Interface mutations in an antibody Fv against a cryptochrome/photolyase domain protein

The target was a cryptochrome/DNA photolyase FAD-binding domain-containing protein from Gemmatimonadota: MSRRGDPPLPPIPPPRDPSALLLDWREFRSRREGMVHAMSGGLWLHRHVWFGRRLAHLVSCDRARLLAWGDRVGLPAERLQYHPLKDPRDGLRREAWHWDLGGPYLPPPR

The starting binder was an antibody Fv: VH: QVQLVQSGAEVKKPGSSVKVSCKASGYNFKTYFNEWVRQAPGQGLEWMGIIDLYNGSADYNQRFKGRVTITADESTSTAYMELSSLRSEDTAVYYCARIDVISLGDNGLWGQGTLVTVSS VL: DIVMTQTPLSLSVTPGQPASISCRSSQSLDGDIGYSRLHWYLQKPGQSPQLLIYEGSNRLSGVPDRFSGSGSGTDFTLKISRVEAEDVGVYYCMQVGSNTITFGQGTKLEIK

Predicted starting complex, target first:
């Protein structure tokens, strides 16, 4: 029996509350403004389109806020990604997390 | 069981079209992307296109110049790839794959492949 | 288009020994929040491709920890710390850009 790494991630459920996808985050024109918001404990929604993959990152240094947001919309906590980021205000790397959002979890434009 | 099952092998003449089906079972079809990749005999992988199953939006490799169309039928949990104006160079195994919409961490599910042979 | 170049194209390894596969892109694959737009796939003989490593270094759930990905910018490496018989097949890197998706040519791994 071959060994495996981490256990399989939980399946993607349908969103529990699609209207909650619109809550608590902000978009910004510049990446720097978004990073400052995220590093201040806000929820920064960063949309990106990679050829055929319409995605967003929901980024913050506040893990608990991200988990609370994910729970309301129905995302399993195990899918929250850890990725330390450089705070643009002082250049220091700090702990940060994000959701990768696509399909039914991609917040619609406001 | 969680699986993608593709339609059977096809032999086609140049200038015709082929439509390959990819039926999903054992999971919620519309909460993933559906991707298509092909592999000519003895060659590497070539990306063809992807459809967002939630909203029906599709994007394609420009190398096919509009010859590829990807669609889906939610009621049967089936995606389709149609390639038109076939050429001998289109002889390949065509794969569908499931792509995770909330992380790339669970896109290890592929169909078994469909051989399409284009010959006069 | 972004060109993806893999080296070597073929690799023969004694069981239990390490293996290393390089992938170079013609443009930076650095992402917006510090991840890379680069993924590694394995196609075992007679099977469909399967994802191993996503975003440069993140191992897919269920992939053994002897597989690791590293690199940034234009240079990326997949390492297998101890090759096992079940690791044979063709390894592909793949980039996902804003308007292109490209696989490398593949690296065939065989057991000596």
């Amino acid at each position: 029996m071959s060994r495996r790494g981490d256990p399989p991630l939980p399946p993607i459920p349908p969103p529990r509350d699609p209207s909650a996808l619109l809550l608590d985050w902000r978009e910004f024109r510049s990446r720097r403004e978004g990073m400052v918001h995220a590093m201040s404990g806000g929820l920064w929604l960063h949309r990106h389109v990679w050829f055929g993959r319409r995605l967003a990152h929901l980024v913050s240094c506040d893990r608990a806020r991200l988990l609370a947001w994910g729970d309301r919309v129905g995302l399993p906590a195990e899918r929250l990604q850890y990725h330390p980021l450089k705070d643009p205000r002082d250049g220091l790397r700090r702990e940060a997390w994000h959701w990768d959002l696509g399909g039914p979890y991609l917040p619609p434009p406001r | 069981q969680v699986q993608l099952v593709q339609s059977g092998a096809e032999v086609k003449k140049p200038g015709s079209s082929v439509k390959v089906s990819c039926k999903a079972s054992g999971y919620n079809f519309k909460t993933y992307f559906n991707e298509w990749v092909r592999q000519a005999p003895g060659q590497g992988l070539e990306w063809m296109g992807i459809i967002d199953l939630y909203n029906g939006s599709a994007d394609y490799n420009q190398r096919f110049k509009g010859r590829v169309t990807i669609t889906a039928d939610e009621s049967t949990s089936t995606a389709y790839m149609e390639l038109s104006s076939l050429r001998s160079e289109d002889t390949a195994v065509y794969y569908c794959a499931r792509i995770d919409v909330i992380s790339l961490g669970d896109n290890g599910l592929w169909g078994q492949g469909t051989l399409v042979t284009v010959s006069s | 288009d972004i060109v993806m170049t893999q080296t070597p194209l073929s690799l023969s390894v004694t069981p239990g020994q390490p293996a290393s596969i390089s992938c170079r892109s013609s443009q930076s694959l650095d992402g917006d929040i510090g991840y890379s737009r680069l993924h590694w796939y394995l196609q075992k003989p007679g099977q469909s491709p399967q994802l191993l490593i996503y975003e440069g270094s993140n191992r897919l759930s269920g992939v053994p920890d002897r597989f690791s990905g590293s690199g940034s910018g234009t240079d990326f490496t997949l390492k297998i710390s101890r090759v096992e018989a079940e690791d044979v097949g063709v390894y592909y890197c793949m980039q996902v850009g804003s308007n292109t998706i490209t696989f490398g040519q593949g690296t065939k791994l065989e057991i000596k």

The site combined a histidine-rich sheet, a loop around target Phe51, and a patch including target Ile12, Arg79 and Gly102. At the start, CDR-L1 lay against the sheet, CDR-L3 and CDR-H2 met the loop and its neighbors, and CDR-H3 reached the patch. Numbering is sequential along each chain.

All structures and outcomes were computed rather than measured, with each effect taken from a comparison of scores for predicted interfaces. Each step was built on and compared with the best design so far, called the template.

Step 1 was heavy G105Y, and computed binding stayed about level. This CDR-H3 glycine had only grazed target Leu9, and tyrosine found no stable partner. Elsewhere, heavy Ile50 and Ser57 gained hydrogen bonds to target Arg53, while light Ile33 traded target His98 for Met35. The mutation was not kept.

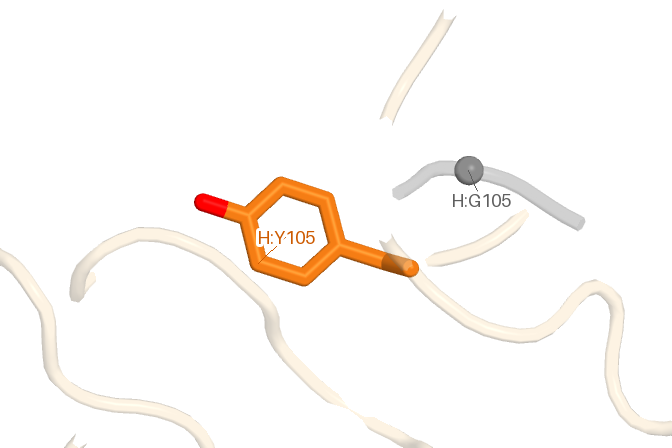
Heavy G105Y, with the old binder laid onto the new pose, the old residue gray and the new one orange; target residues, blue in close-ups, are too distant to appear here. Here and below, any dashes link polar atoms that lie close in one sampled model; only those that persist from model to model count as bonds in the text.

Step 2 paired heavy I50T with light G34N and was far inferior by the score. Heavy Ile50 had rested against target Arg53, and light Gly34 had made a backbone hydrogen bond to target His83. The variant could not be placed reliably and was dropped. Reduced nonpolar surface or the loss of glycine's flexibility could have been responsible.

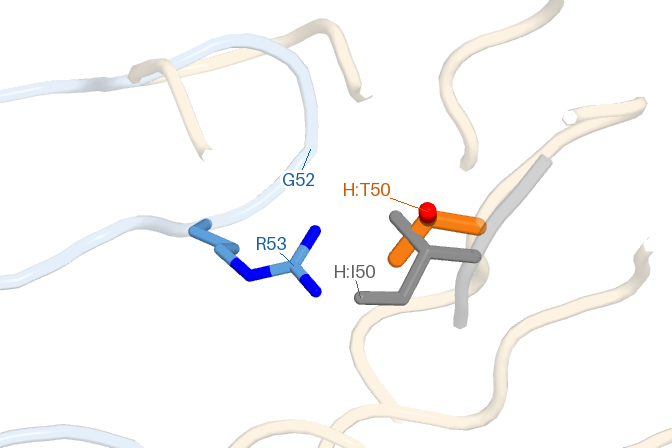
Heavy I50T laid onto the earlier pose, beside target Gly52 and Arg53.

Step 3, heavy V101Y, left predicted binding essentially unchanged. Valine had packed against target Gly102, and tyrosine reached Gly103 as well, with a shift in pose. The extra reach apparently brought no net benefit, so valine stayed.

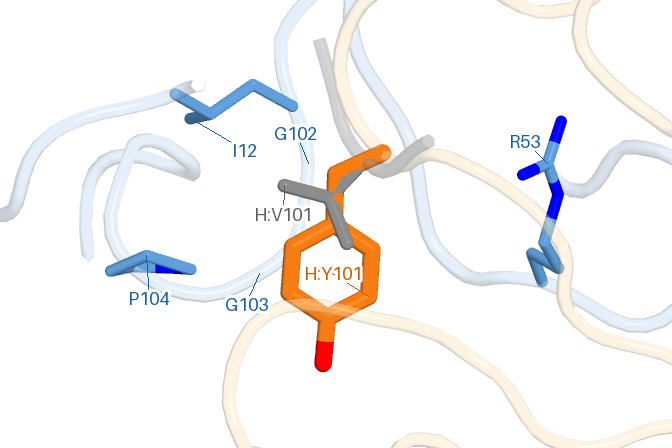
Heavy V101Y with target Ile12, Arg53, Gly102, Gly103 and Pro104.

Step 4 combined light D32N and I33Y, and computed binding went down. Light Asp32 had hydrogen-bonded to target Arg31 and His46, while light Ile33 sat among target Trp44, His57 and His98. Tyrosine may have been too bulky there, or the lost charge may have mattered, but there was no dependable pose to inspect. Neither mutation was retained.

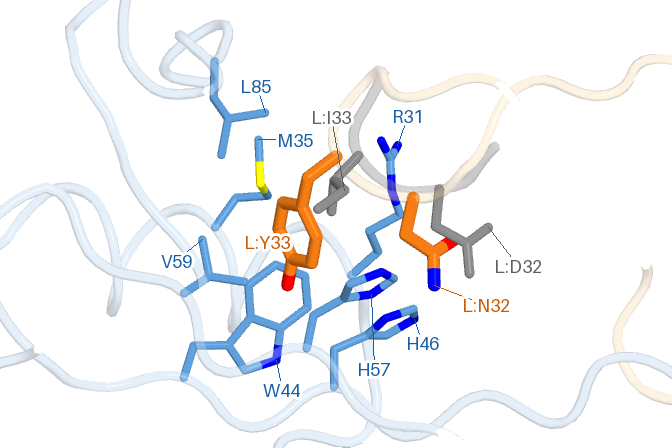
Light D32N and I33Y laid onto the earlier pose, near target Arg31, Trp44, His46 and His57.

Step 5, heavy D100F with light T100F, was predicted to weaken binding greatly. Heavy Asp100 had formed a salt bridge with target Arg79, whereas light Thr100 only brushed target Phe51. Losing the charge pair is a plausible cause, although the mutations were not separated and the variant's placement was uncertain. The template stood.

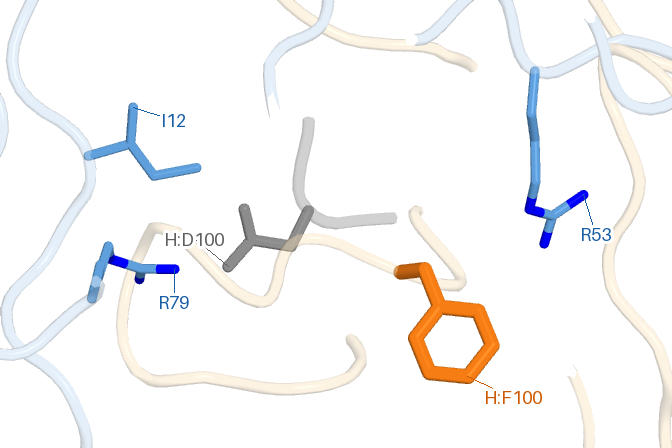
Heavy D100F laid onto the earlier pose, with target Ile12, Arg53 and Arg79.

Step 6 introduced heavy I102L, which was superior by the score and became the template. Leucine touched the same target residues as isoleucine: Ile12, Leu75, Arg79 and Tyr105. Heavy Tyr54 meanwhile lost touch with target Gly103. The contacts do not explain the gain, though moving the side chain's branch outward may have eased the fit.

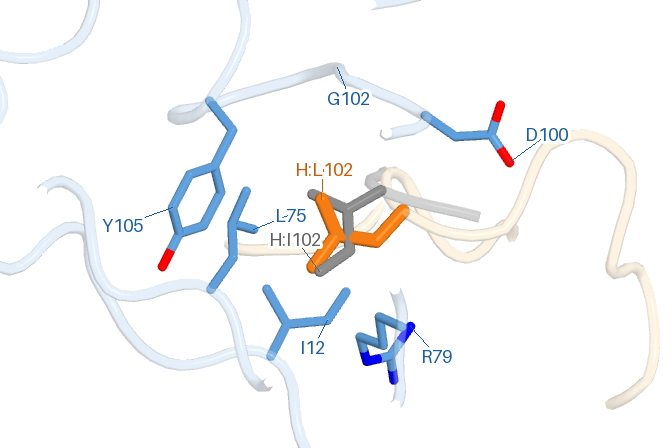
Heavy I102L among target Ile12, Leu75, Arg79 and Tyr105.

Step 7, heavy V101P, was predicted to strengthen binding and was kept. In the template, valine had packed against target Gly102 and shared a backbone hydrogen bond with it. Proline lost that bond but kept the packing and added target Ile12. Heavy Tyr32 gained a hydrogen bond to the Ile12 backbone, and heavy Thr31 and Tyr54 settled against target Pro104 and Gly103, respectively. Proline's restricted backbone may have held CDR-H3 in a suitable shape.

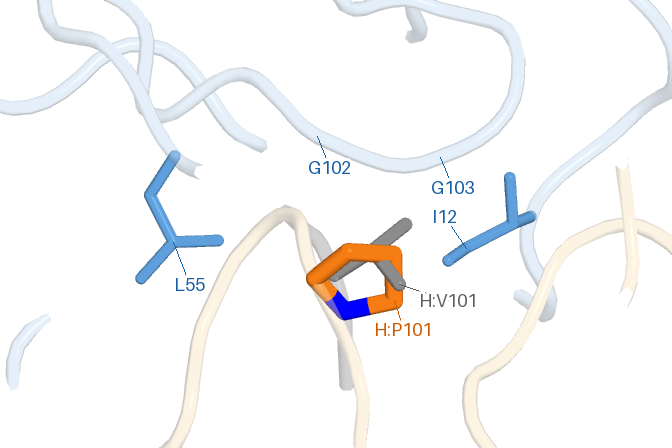
Heavy V101P with target Ile12, Leu55, Gly102 and Gly103.

Step 8 brought heavy S57Y and G105R together, and computed binding went up. At heavy position 57, a hydrogen bond to target Arg54 gave way to packing against it, a common arrangement for tyrosine and arginine. Heavy Arg105 reached target Leu9, where glycine had made no lasting contact. Heavy Asn55 also gained a hydrogen bond to the target Gly103 backbone, although some packing was lost elsewhere. Both mutations were carried forward, with their shares unresolved by this step.

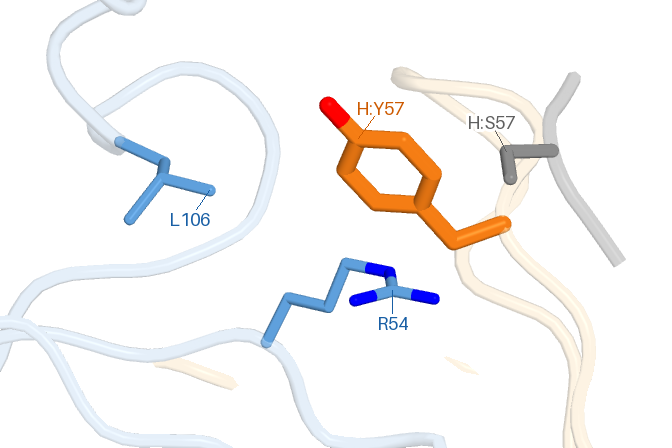
Heavy S57Y beside target Arg54 and Leu106.

Step 9 was heavy Y54G, and computed binding fell sharply. The ring had covered target Gly103 and Pro104, and glycine offered nothing in its place. The hydrogen bond from heavy Asn55 disappeared too, suggesting that the ring steadied CDR-H2 in this pose. The template kept its tyrosine.

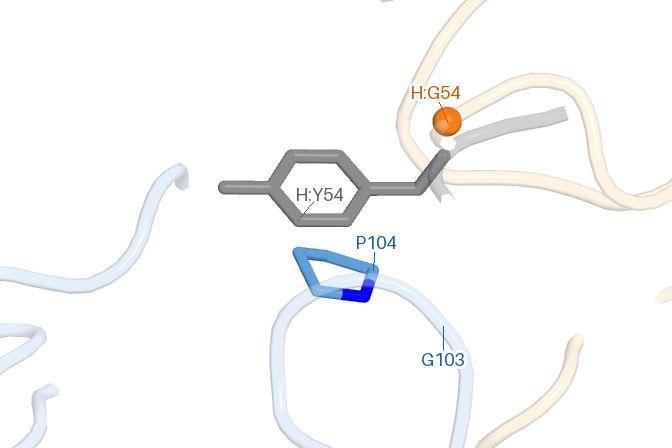
Heavy Y54G beside target Gly103 and Pro104.

Step 10, light L29I, was superior by the score and was adopted. Neither side chain made consistent contact with the target, so the effect was presumably indirect, perhaps through the shape of CDR-L1. Nearby light Asp32 left target His46 and formed a salt bridge with target Arg31. Heavy Thr31 picked up target Ile12, and heavy Ile50 moved from target Arg53 to Phe51.

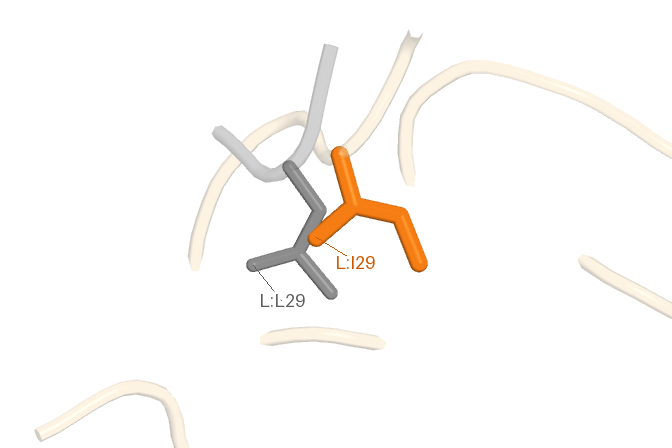
Light L29I, with no target residue near enough to draw.

Step 11 made the reversion heavy Y57S, which was predicted to weaken binding substantially. Packing against target Arg54 was replaced by a backbone hydrogen bond to target Arg53. Heavy Phe33 moved from target Leu55 to Trp50 and Arg53, while heavy Thr31 lost target Pro104 and heavy Ile50 lost target Phe51. Tyrosine evidently mattered in this background, and the template was unchanged.

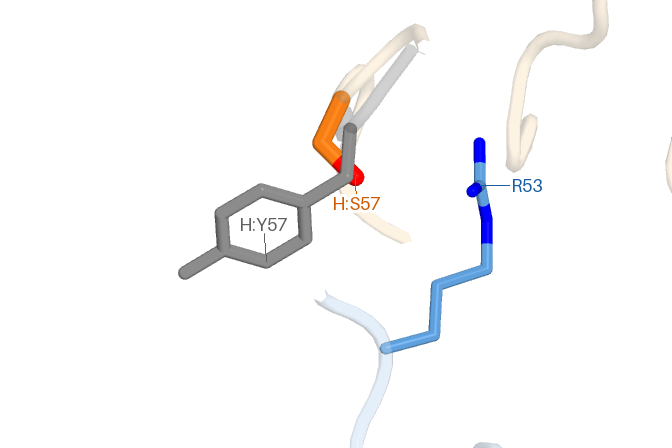
Heavy Y57S near target Arg53, with the old binder laid onto the new pose.

Step 12 combined heavy Y54G and Y57S, and computed binding went up, although each alone had been very costly. The rings' contacts with target Gly103, Pro104 and Arg54 vanished, and the pose shifted. Heavy Ser57 made a backbone hydrogen bond to target Arg53, heavy Phe33 packed against target Trp50 and Arg53, and heavy Asp52 gained a salt bridge with that arginine. Heavy Thr31 and Tyr32 lost their hold on target Ile12. Removing both rings may have let CDR-H2 settle around Arg53 in a way that either remaining ring obstructed. This variant became the template.

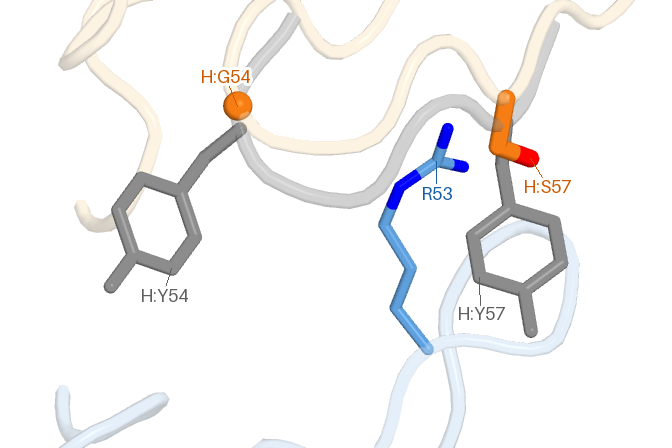
Heavy Y54G and Y57S near target Arg53, with the old binder laid onto the new pose.

Step 13, light S98A, was about equal by the score and was not kept. Both residues hydrogen-bonded to target Phe51 from backbone to backbone, which probably explains why the hydroxyl was dispensable.

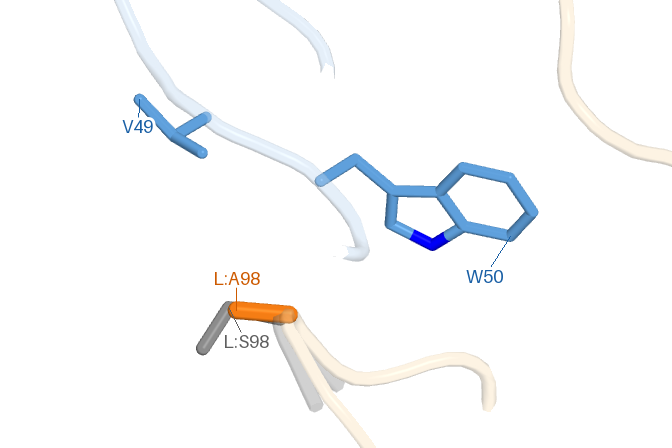
Light S98A with target Val49 and Trp50.

Step 14 paired heavy L104I with light Y35N and was inferior by the score. Isoleucine preserved leucine's packing against target Trp50 and Leu55. Asparagine still touched target His83 but lost tyrosine's packing and hydrogen bond with target His98. Other polar contacts broke, including the salt bridge from light Arg37 to target Asp100. This points toward the light mutation without isolating it, and both were discarded.

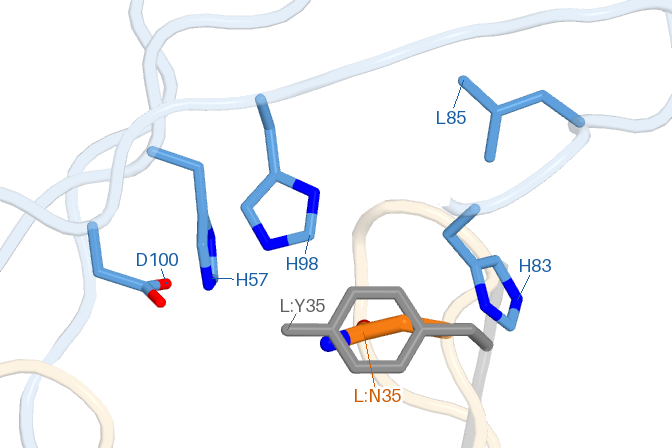
Light Y35N among target His57, His83, Leu85, His98 and Asp100.

Step 15, light D32I with N58E, was predicted to weaken binding. Isoleucine retained the backbone hydrogen bond to target Arg31 and the template's packing against target His46, but could not form the Arg31 salt bridge. Light Asn58 had hydrogen-bonded to target His83 and the Tyr82 backbone, which the longer glutamate merely skimmed. Either loss could have contributed, and neither mutation was kept.

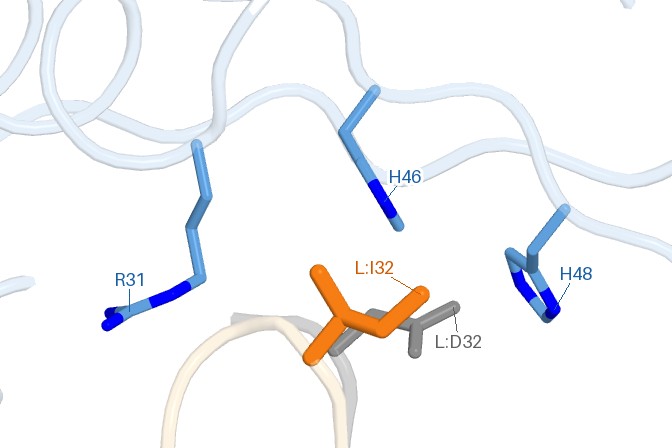
Light D32I with target Arg31, His46 and His48.

The best design came from step 12 and was far superior to the start by the score. It carried heavy Y54G, V101P, I102L and G105R plus light L29I, with heavy position 57 back at serine, and its interface was confidently predicted: VH: QVQLVQSGAEVKKPGSSVKVSCKASGYNFKTYFNEWVRQAPGQGLEWMGIIDLGNGSADYNQRFKGRVTITADESTSTAYMELSSLRSEDTAVYYCARIDPLSLRDNGLWGQGTLVTVSS VL: DIVMTQTPLSLSVTPGQPASISCRSSQSIDGDIGYSRLHWYLQKPGQSPQLLIYEGSNRLSGVPDRFSGSGSGTDFTLKISRVEAEDVGVYYCMQVGSNTITFGQGTKLEIK

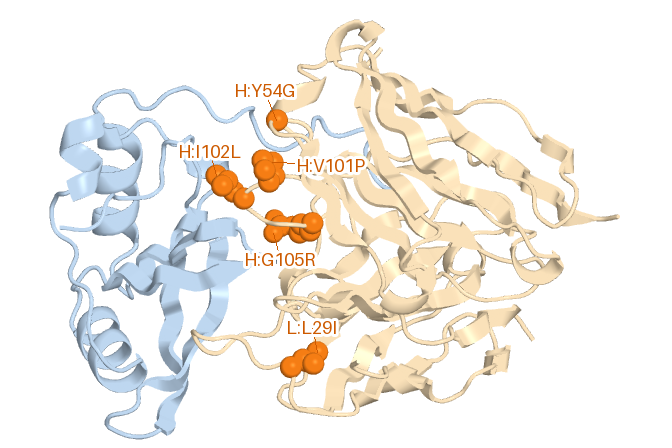
The final complex, with the target pale blue, the binder pale orange and side chains that differ from the start as orange spheres.

Overall, the predictions favored nonpolar packing flanked by matched charges. In CDR-H3, that meant heavy Pro101 and Leu102 against target Ile12, with an aliphatic residue at heavy 104 against target Trp50 and Leu55. Heavy Arg105 ended up hydrogen-bonded to target Gln81, though it was never tested alone. On the target sheet, the preferred model used aliphatic light Ile33, aromatic light Tyr35 and the amide of light Asn58, while heavy Trp47 and light Ile101 met target Phe51. Aspartates faced the target's arginines: light Asp32 at Arg31, heavy Asp100 at Arg79, and heavy Asp52 and Asp59 at Arg53.

The predictions disfavored variants that removed the acid at light 32 or heavy 100, or that replaced light residues 33 to 35, although all that evidence came from paired mutations. Tyrosine at heavy 101 or 105 added nothing. Heavy positions 54 and 57 were best treated as a unit: glycine with serine ranked above the pair of tyrosines, and removing just one ring from that pair was the change to avoid.